# Shaping a nanobody against desulfoferrodoxin

The target, desulfoferrodoxin from Spirochaetia: MAKKISFYRCNVCNSVVEVVEDGGHSLACCNQPMELLKAKVSGEGQEYHIPEIRHQNGLLYVNVGAKMHPQSEGHHISFITFVTKQTIRRSNLKNDGPATAVFTDKDHGDVYAYCNIHGIWKTSF

The starting nanobody: QVQLQESGGGLVQPGGSLRLSCAASGFTSDESIEYWVRQAPEKGLEWVSVIWDDGDRTYYADSVKGRFTVSRDNAKNTLYLQMNSLKPEDAAQYYCAKIWVDDDGNQLDVRGQGTQVTVSS

Predicted starting complex, target first:
């Protein structure tokens, strides 16, 4: 079972944080509570947002969406995070390159992708 | 060290065709993701096509789908972009790039110097 991971967003400044150690209290930014992001596994826009994976030769290839998400300054996938039982690994994407990443593949887990407009999305394998 | 060199740019009329090449030298790996990005004077960089190491899995930006074809020849360490039905909005500096994972598990992303495509009537 993959490690628990939580992402929060400030809806004023659009900062996104990953909780590394949970102290049990709510998070705030810009004088208001941060939103706990709930990862989507289906729905409108899924063809551009659900991470697709391929496991080959000890590598995990990730593409964000069956049609691959566009990348621009105003609309992009900001990061792809691969979560296993033992590790959390994040690829920070450029907003001018493809929405893709490659990881060493050691285990089953969850892959998250965050779109700055459409929120966080997940595939499990 | 991996170095990438684009070629095949130039001046073409609307509706014309060009084929870009990207030669890799130094270390090369078939286990990579290769892609083309472009930069137009009035727009930022945008990716236009992606090809995975199997040569079969390809992706295109909506603006070029149906007109551009990406391919790779691993024996020649060369990535190609066939551009057909070119439009003025396709004019840009085109860069090739390669993503792979090194022996330590680090993802690397190397980009070439670019080749200019100009489309004018």
């Amino acid at each position: 079972m993959a490690k628990k991971i939580s992402f929060y967003r400030c809806n004023v400044c659009n900062s996104v944080v990953e909780v590394v150690e949970d102290g049990g209290h709510s998070l705030a930014c810009c004088n208001q509570p941060m939103e706990l992001l709930k990862a989507k596994v289906s729905g409108e826009g899924q063809e551009y947002h659900i991470p697709e994976i391929r496991h080959q030769n000890g590598l995990l290839y990730v593409n964000v969406g069956a049609k691959m998400h566009p990348q621009s300054e105003g609309h992009h996938i900001s990061f792809i995070t691969f979560v296993t039982k033992q590790t959390i690994r994040r690829s920070n994407l450029k907003n001018d390159g493809p929405a893709t990443a490659v990881f060493t593949d050691k285990d089953h887990g969850d892959v998250y992708a965050y779109c700055n407009i459409h929120g966080i999305w997940k595939t499990s394998f | 060290q991996v170095q990438l060199q684009e070629s095949g740019g130039g001046l073409v009329q609307p509706g014309g065709s060009l084929r870009l090449s990207c030669a890799a030298s130094g270390f090369t790996s078939d286990e990579s993701i290769e892609y083309w990005v472009r930069q137009a004077p009035e727009k930022g960089l945008e990716w236009v096509s992606v090809i995975w190491d199997d040569g079969d899995r390809t992706y295109y930006a909506d603006s070029v789908k149906g007109r551009f074809t990406v391919s790779r020849d691993n024996a020649k360490n060369t990535l190609y972009l066939q551009m057909n039905s070119l439009k003025p909005e396709d004019a840009a500096q085109y860069y090739c790039a390669k993503i792979w994972v090194d022996d330590d598990g680090n993802q690397l992303d190397v980009r070439g110097q670019g080749t200019q495509v100009t489309v004018s009537s």

The site spans target strands carrying R54, L59, Y61, N63, T100 and V102, and loops carrying M68, D96 and P98. All three of the binder's CDR loops reach it, as does its framework. Numbering is sequential along each chain, with no antibody scheme.

All structures and binding changes here are a computational model's predictions, not observations. Each mutant is made from and compared with the reference, the best design so far.

## Around the starting interface

What do G105Y+D109S do in CDR3?

Result: Predicted binding is about the same. The tyrosine rests against target T104, which glycine only grazed, while serine gives up a faint contact with target K94. Neither change is kept.

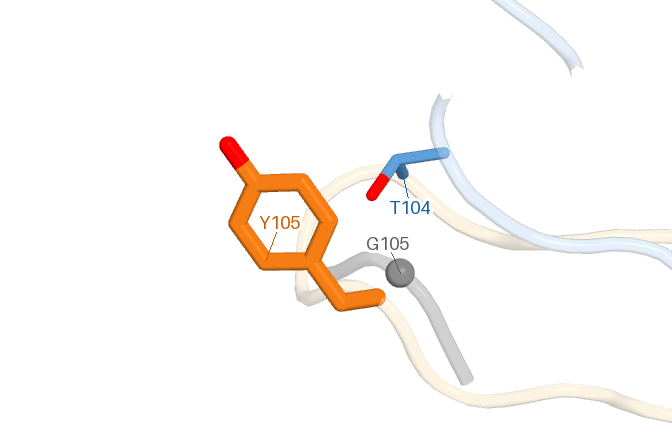
G105Y beside target T104, with the old side chain gray, the new orange and target residues blue. The close-ups each come from a single predicted structure, whose polar contacts are dashed; the discussion ignores those that don't recur across predictions.

How does CDR2 respond to W52K+Y59S?

Result: This mutant is predicted to bind far worse. Binder W52 covered target R54, Y61 and N63, and binder Y59 lay against target N63 and M68. Losing both rings plausibly removes important packing, but the mutant cannot be placed reliably, so its contacts are unknown.

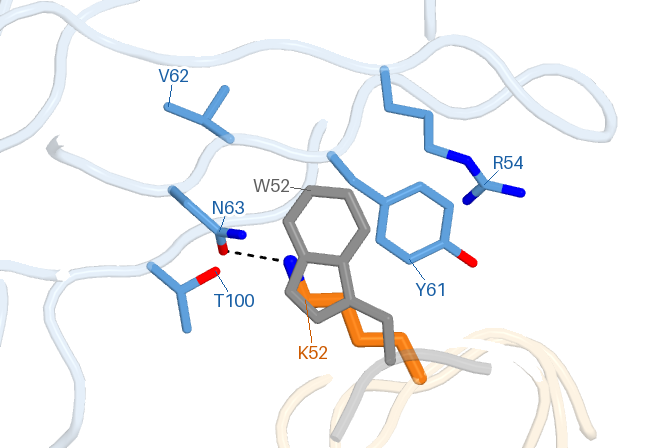
W52K with target R54, Y61, N63 and T100.

What about S32M+Y35L in CDR1?

Result: Predicted binding is far worse, again without a trustworthy bound structure. Binder S32 only brushed target Y61, while binder Y35 sat against target P98. Added bulk, the lost ring or both could be responsible.

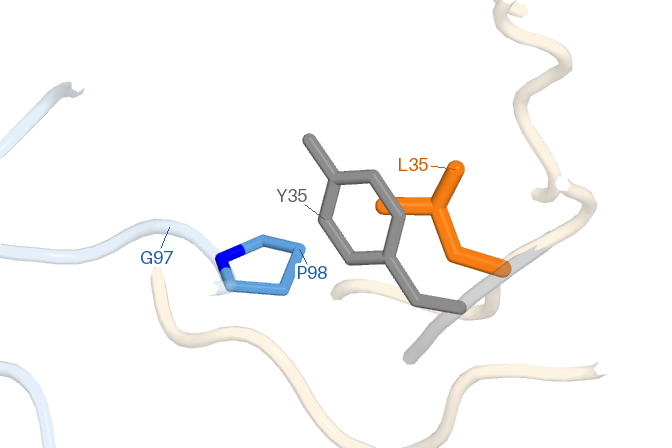
Y35L near target G97 and P98.

## CDR1 and CDR2 near target Y61 and R54

What happens with S32G+D53S?

Result: The mutant is predicted to bind better and becomes the reference. The glycine backbone hydrogen-bonds to target Y61, as binder E31 now does too. Serine gives up aspartate's salt bridge with target R54, keeps a hydrogen bond to target Y61 and adds one to target Q56. Smaller residues may let both loops settle closer.

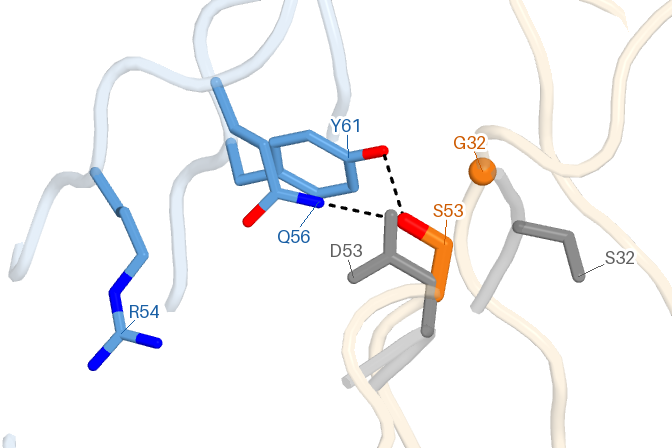
S32G+D53S with target R54, Q56 and Y61.

How does V50A+R57I fare?

Result: It is predicted to bind far worse. Alanine still touches target P98 but no longer reaches target M68. Isoleucine removes a positive charge near target R54, but also arginine's salt bridge with target E52. Either lost contact may matter.

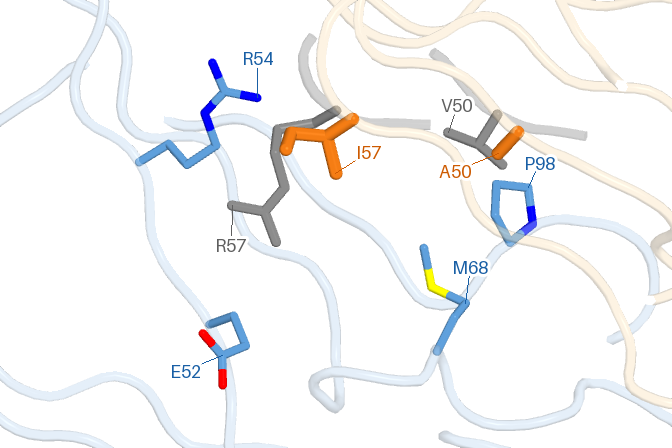
V50A+R57I with target E52, R54, M68 and P98.

What follows from G32I+D54L?

Result: Predicted binding is worse. Isoleucine loses glycine's backbone hydrogen bond to target Y61, and leucine loses aspartate's salt bridge with target R54. Binder S53 also releases target Q56 and Y61. The new side chains make little contact in return.

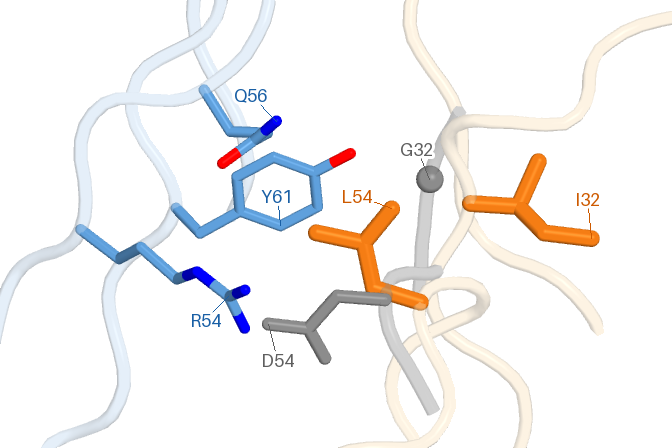
G32I+D54L with target R54, Q56 and Y61.

## The hydrophobic patches at target V102 and M68

Does Y59F+V101L make a difference?

Result: The pair is predicted to bind better, and both changes join the reference. Phenylalanine stays against target N63 and M68, without tyrosine's hydrogen bond to target E52. Leucine meets target L59, V102 and F103, as valine did, and may fill that patch more fully. Binder R111 also gains a salt bridge with target D96. Neither change can be credited alone.

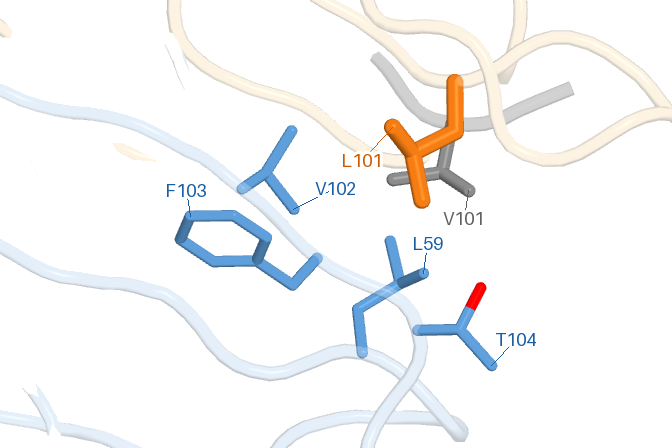
V101L against target L59, V102, F103 and T104.

What is the effect of V50T+D56L?

Result: Binding is predicted to be far worse. Threonine keeps target M68 but loses target P98, while binder position 56 only skims target R54 before and after. A hydroxyl may be poorly suited to the nonpolar spot that valine occupied.

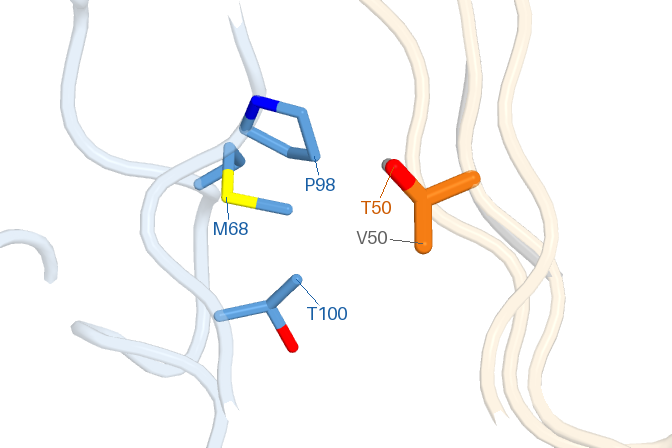
V50T with target M68, P98 and T100.

How does E31L+F59I compare?

Result: This mutant is predicted to bind worse. Leucine still touches target L59 but forfeits glutamate's hydrogen bonds to target N57 and Y61. Isoleucine retains phenylalanine's partners, target N63 and M68, though its different shape may also count.

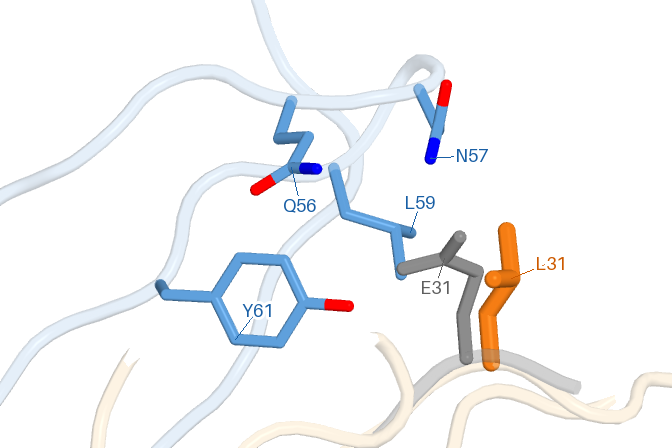
E31L with target Q56, N57, L59 and Y61.

Where does V50F+R57L lead?

Result: It is predicted to bind worse. Phenylalanine adds target T100 to valine's partners, and leucine loses the salt bridge with target E52. Elsewhere, binder S53 loses its hydrogen bond to target Y61 and binder L101 leaves target L59, suggesting a shifted fit.

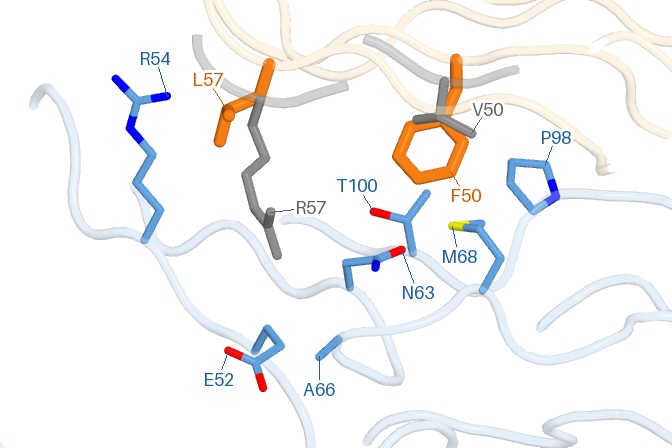
V50F+R57L with target E52, R54, M68, P98 and T100.

What do R57Y+L101W bring?

Result: Predicted binding is far worse. Of leucine's partners, target L59, V102 and F103, tryptophan keeps only V102, so it may be too large for the patch. Tyrosine still lies against target R54 but cannot replace the salt bridge with target E52.

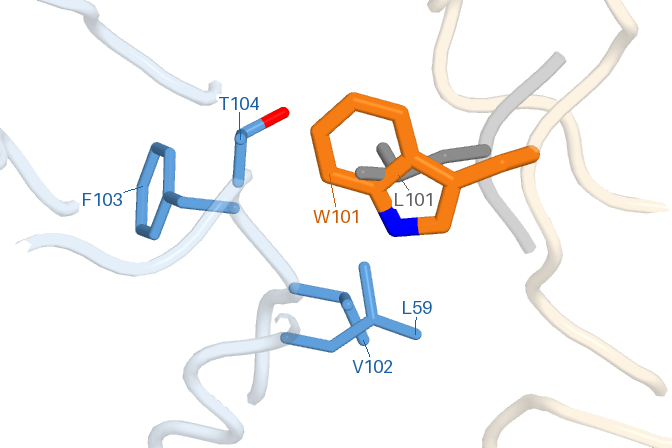
L101W with target L59, V102, F103 and T104.

And D56Y+L101M?

Result: The mutant is predicted to bind about as well, so the reference stays. Flexible methionine preserves all of leucine's partners, suggesting that this patch tolerates another aliphatic shape. Tyrosine makes fuller contact with target R54 than aspartate did, while some packing is lost elsewhere.

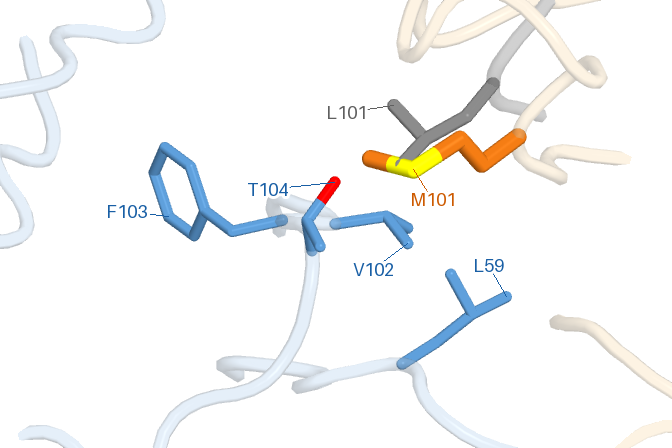
L101M with target L59, V102, F103 and T104.

## CDR1 and CDR3 along the target's strands

How does the interface take G32M+Q107V?

Result: It is predicted to bind worse. Methionine, like isoleucine earlier, loses the backbone hydrogen bond to target Y61. Glutamine hydrogen-bonded to target S91 and the backbone of target V102, whereas valine merely grazes the latter residue. Both changes remove polar links.

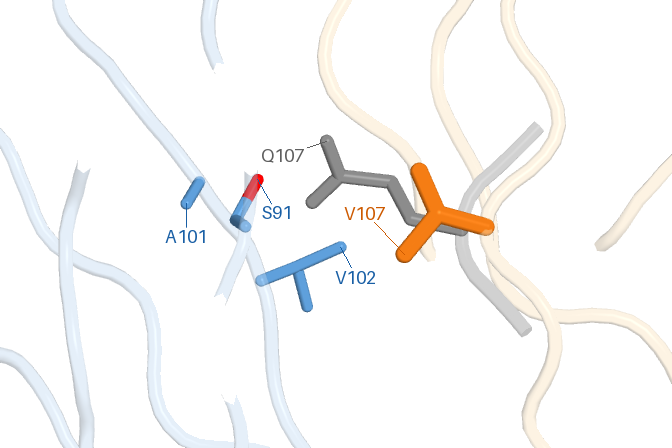
Q107V with target S91, A101 and V102.

What comes of E31G+I99Q?

Result: Predicted binding hardly moves, and neither change is kept. Glycine drops the hydrogen bonds to target N57 and Y61. Glutamine bonds to the side chain and backbone of target T100, which isoleucine scarcely reached. The gain may offset the loss, or binder E31 may be less important than it looks.

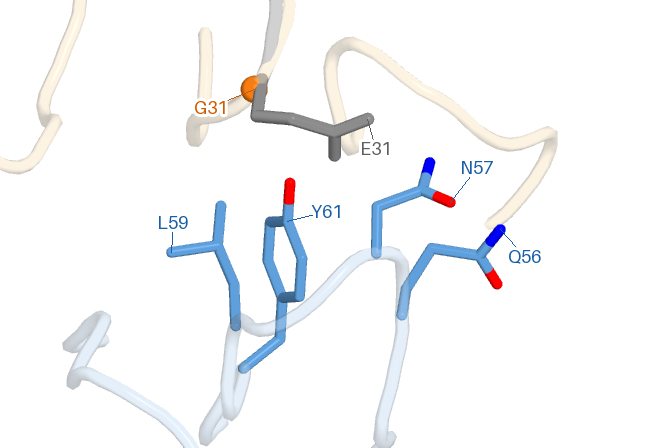
E31G with target Q56, N57, L59 and Y61.

What if the changes are E31L+L101Y?

Result: The mutant is predicted to bind far worse. Leucine again lacks glutamate's hydrogen bonds. Tyrosine keeps the old partners, adds target T104 and bonds to the backbone of target V102. Yet binder Q107 loses target S91 and A101, and binder D109 loses its salt bridge with target K94. The ring may gain contacts at its neighbors' expense.

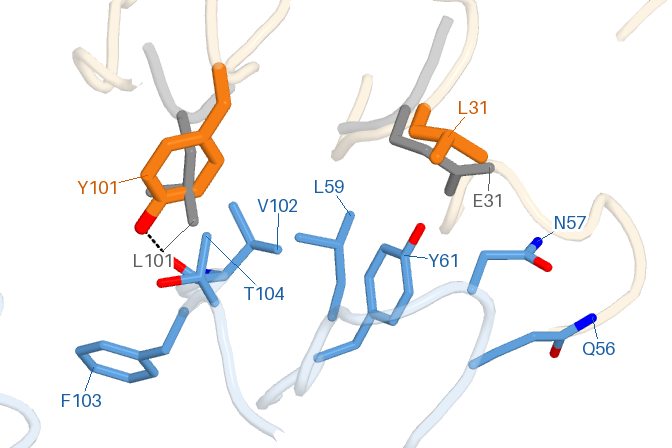
E31L+L101Y with target N57, L59, Y61, V102 and T104.

## CDR2 around target T100 and N63

How does V50F+W100Y turn out?

Result: Predicted binding is far worse. Either ring at binder position 100 only brushes target V102. Phenylalanine again reaches target T100 while binder L101 leaves target L59, which hints at crowding. The contacts do not clearly explain why this pair fares worse than V50F+R57L.

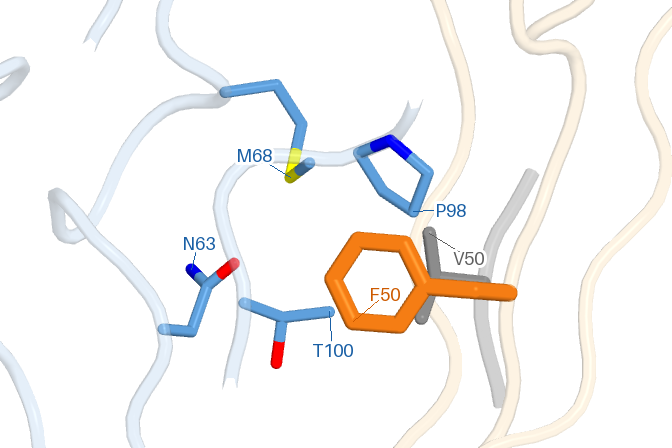
V50F with target N63, M68, P98 and T100.

What do W52F+F59V do?

Result: Binding is predicted to be about unchanged, and the reference stands. Phenylalanine keeps target N63 and trades target R54 and Y61 for T100. Valine holds target M68 but loses target N63. The changes may each be mild, or may cancel.

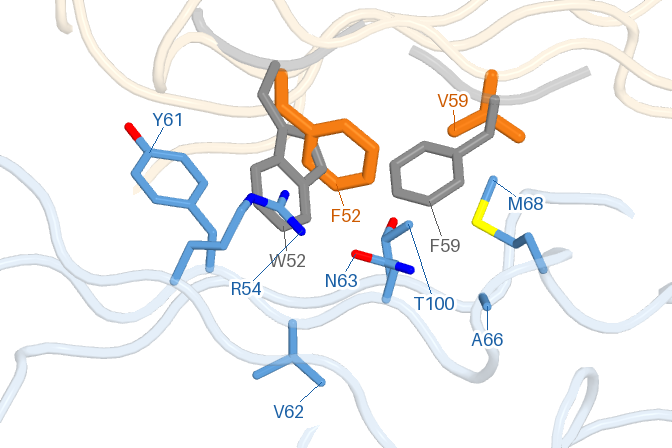
W52F+F59V with target R54, Y61, N63, M68 and T100.

How about D30N+W52F?

Result: This mutant is predicted to bind better and becomes the reference. Phenylalanine keeps target Y61 and N63 and exchanges target R54 for T100. Binder W47 gains a backbone hydrogen bond with target D96, while binder R57 loses its salt bridge with target E52. The smaller ring may fit better. Binder position 30 makes no lasting contact either way, but removing its charge could still contribute.

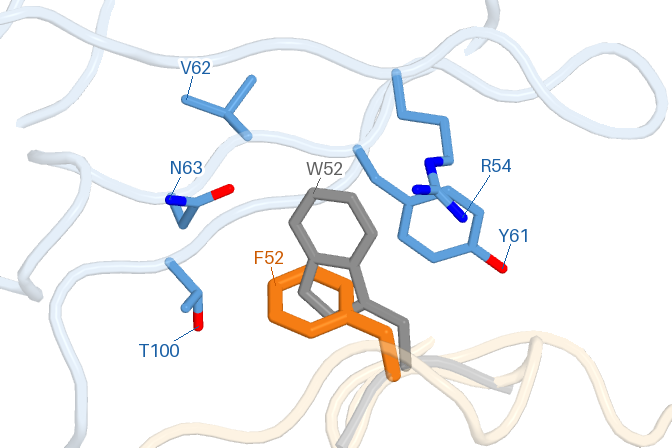
W52F with target R54, Y61, N63 and T100.

## The whole interface

The best design overall carries D30N+S32G+W52F+D53S+Y59F+V101L. It is predicted to bind far better than the start, with a confidently modelled interface.

Its sequence: QVQLQESGGGLVQPGGSLRLSCAASGFTSNEGIEYWVRQAPEKGLEWVSVIFSDGDRTFYADSVKGRFTVSRDNAKNTLYLQMNSLKPEDAAQYYCAKIWLDDDGNQLDVRGQGTQVTVSS

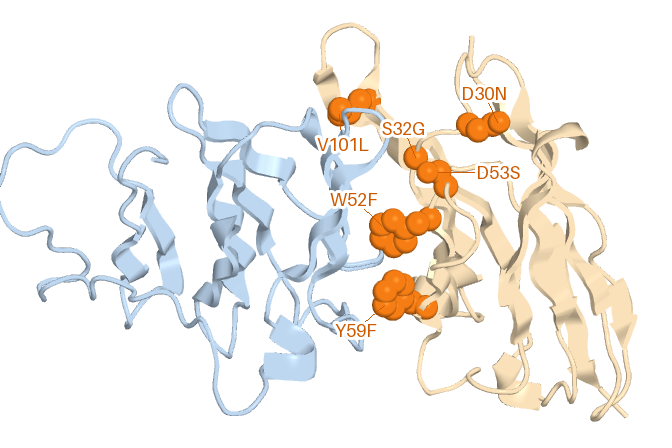
The final complex, target pale blue and binder pale orange, with side chains that differ from the start as orange spheres.

The predictions favor hydrophobic side chains of matched size. Target M68 and P98 suit binder W47 and V50, flanked by binder Y35 and F59. Target Y61 and N63 suit an aromatic ring at binder position 52. Target L59, V102 and F103 suit leucine or methionine at binder position 101.

Around this packing, the favored design has small residues, G32 and S53, hydrogen-bonded to target Y61. Binder E31 and Q107 supply further hydrogen bonds, and binder D54, D109 and R111 pair with target R54, K94 and D96, respectively.

Because the changes come in pairs, rules for single positions remain inferences. With that caution, the predictions favor binders that avoid bulk at position 32, a smaller, polar or aromatic replacement for V50, large rings at 101, and the loss of both rings at 52 and 59.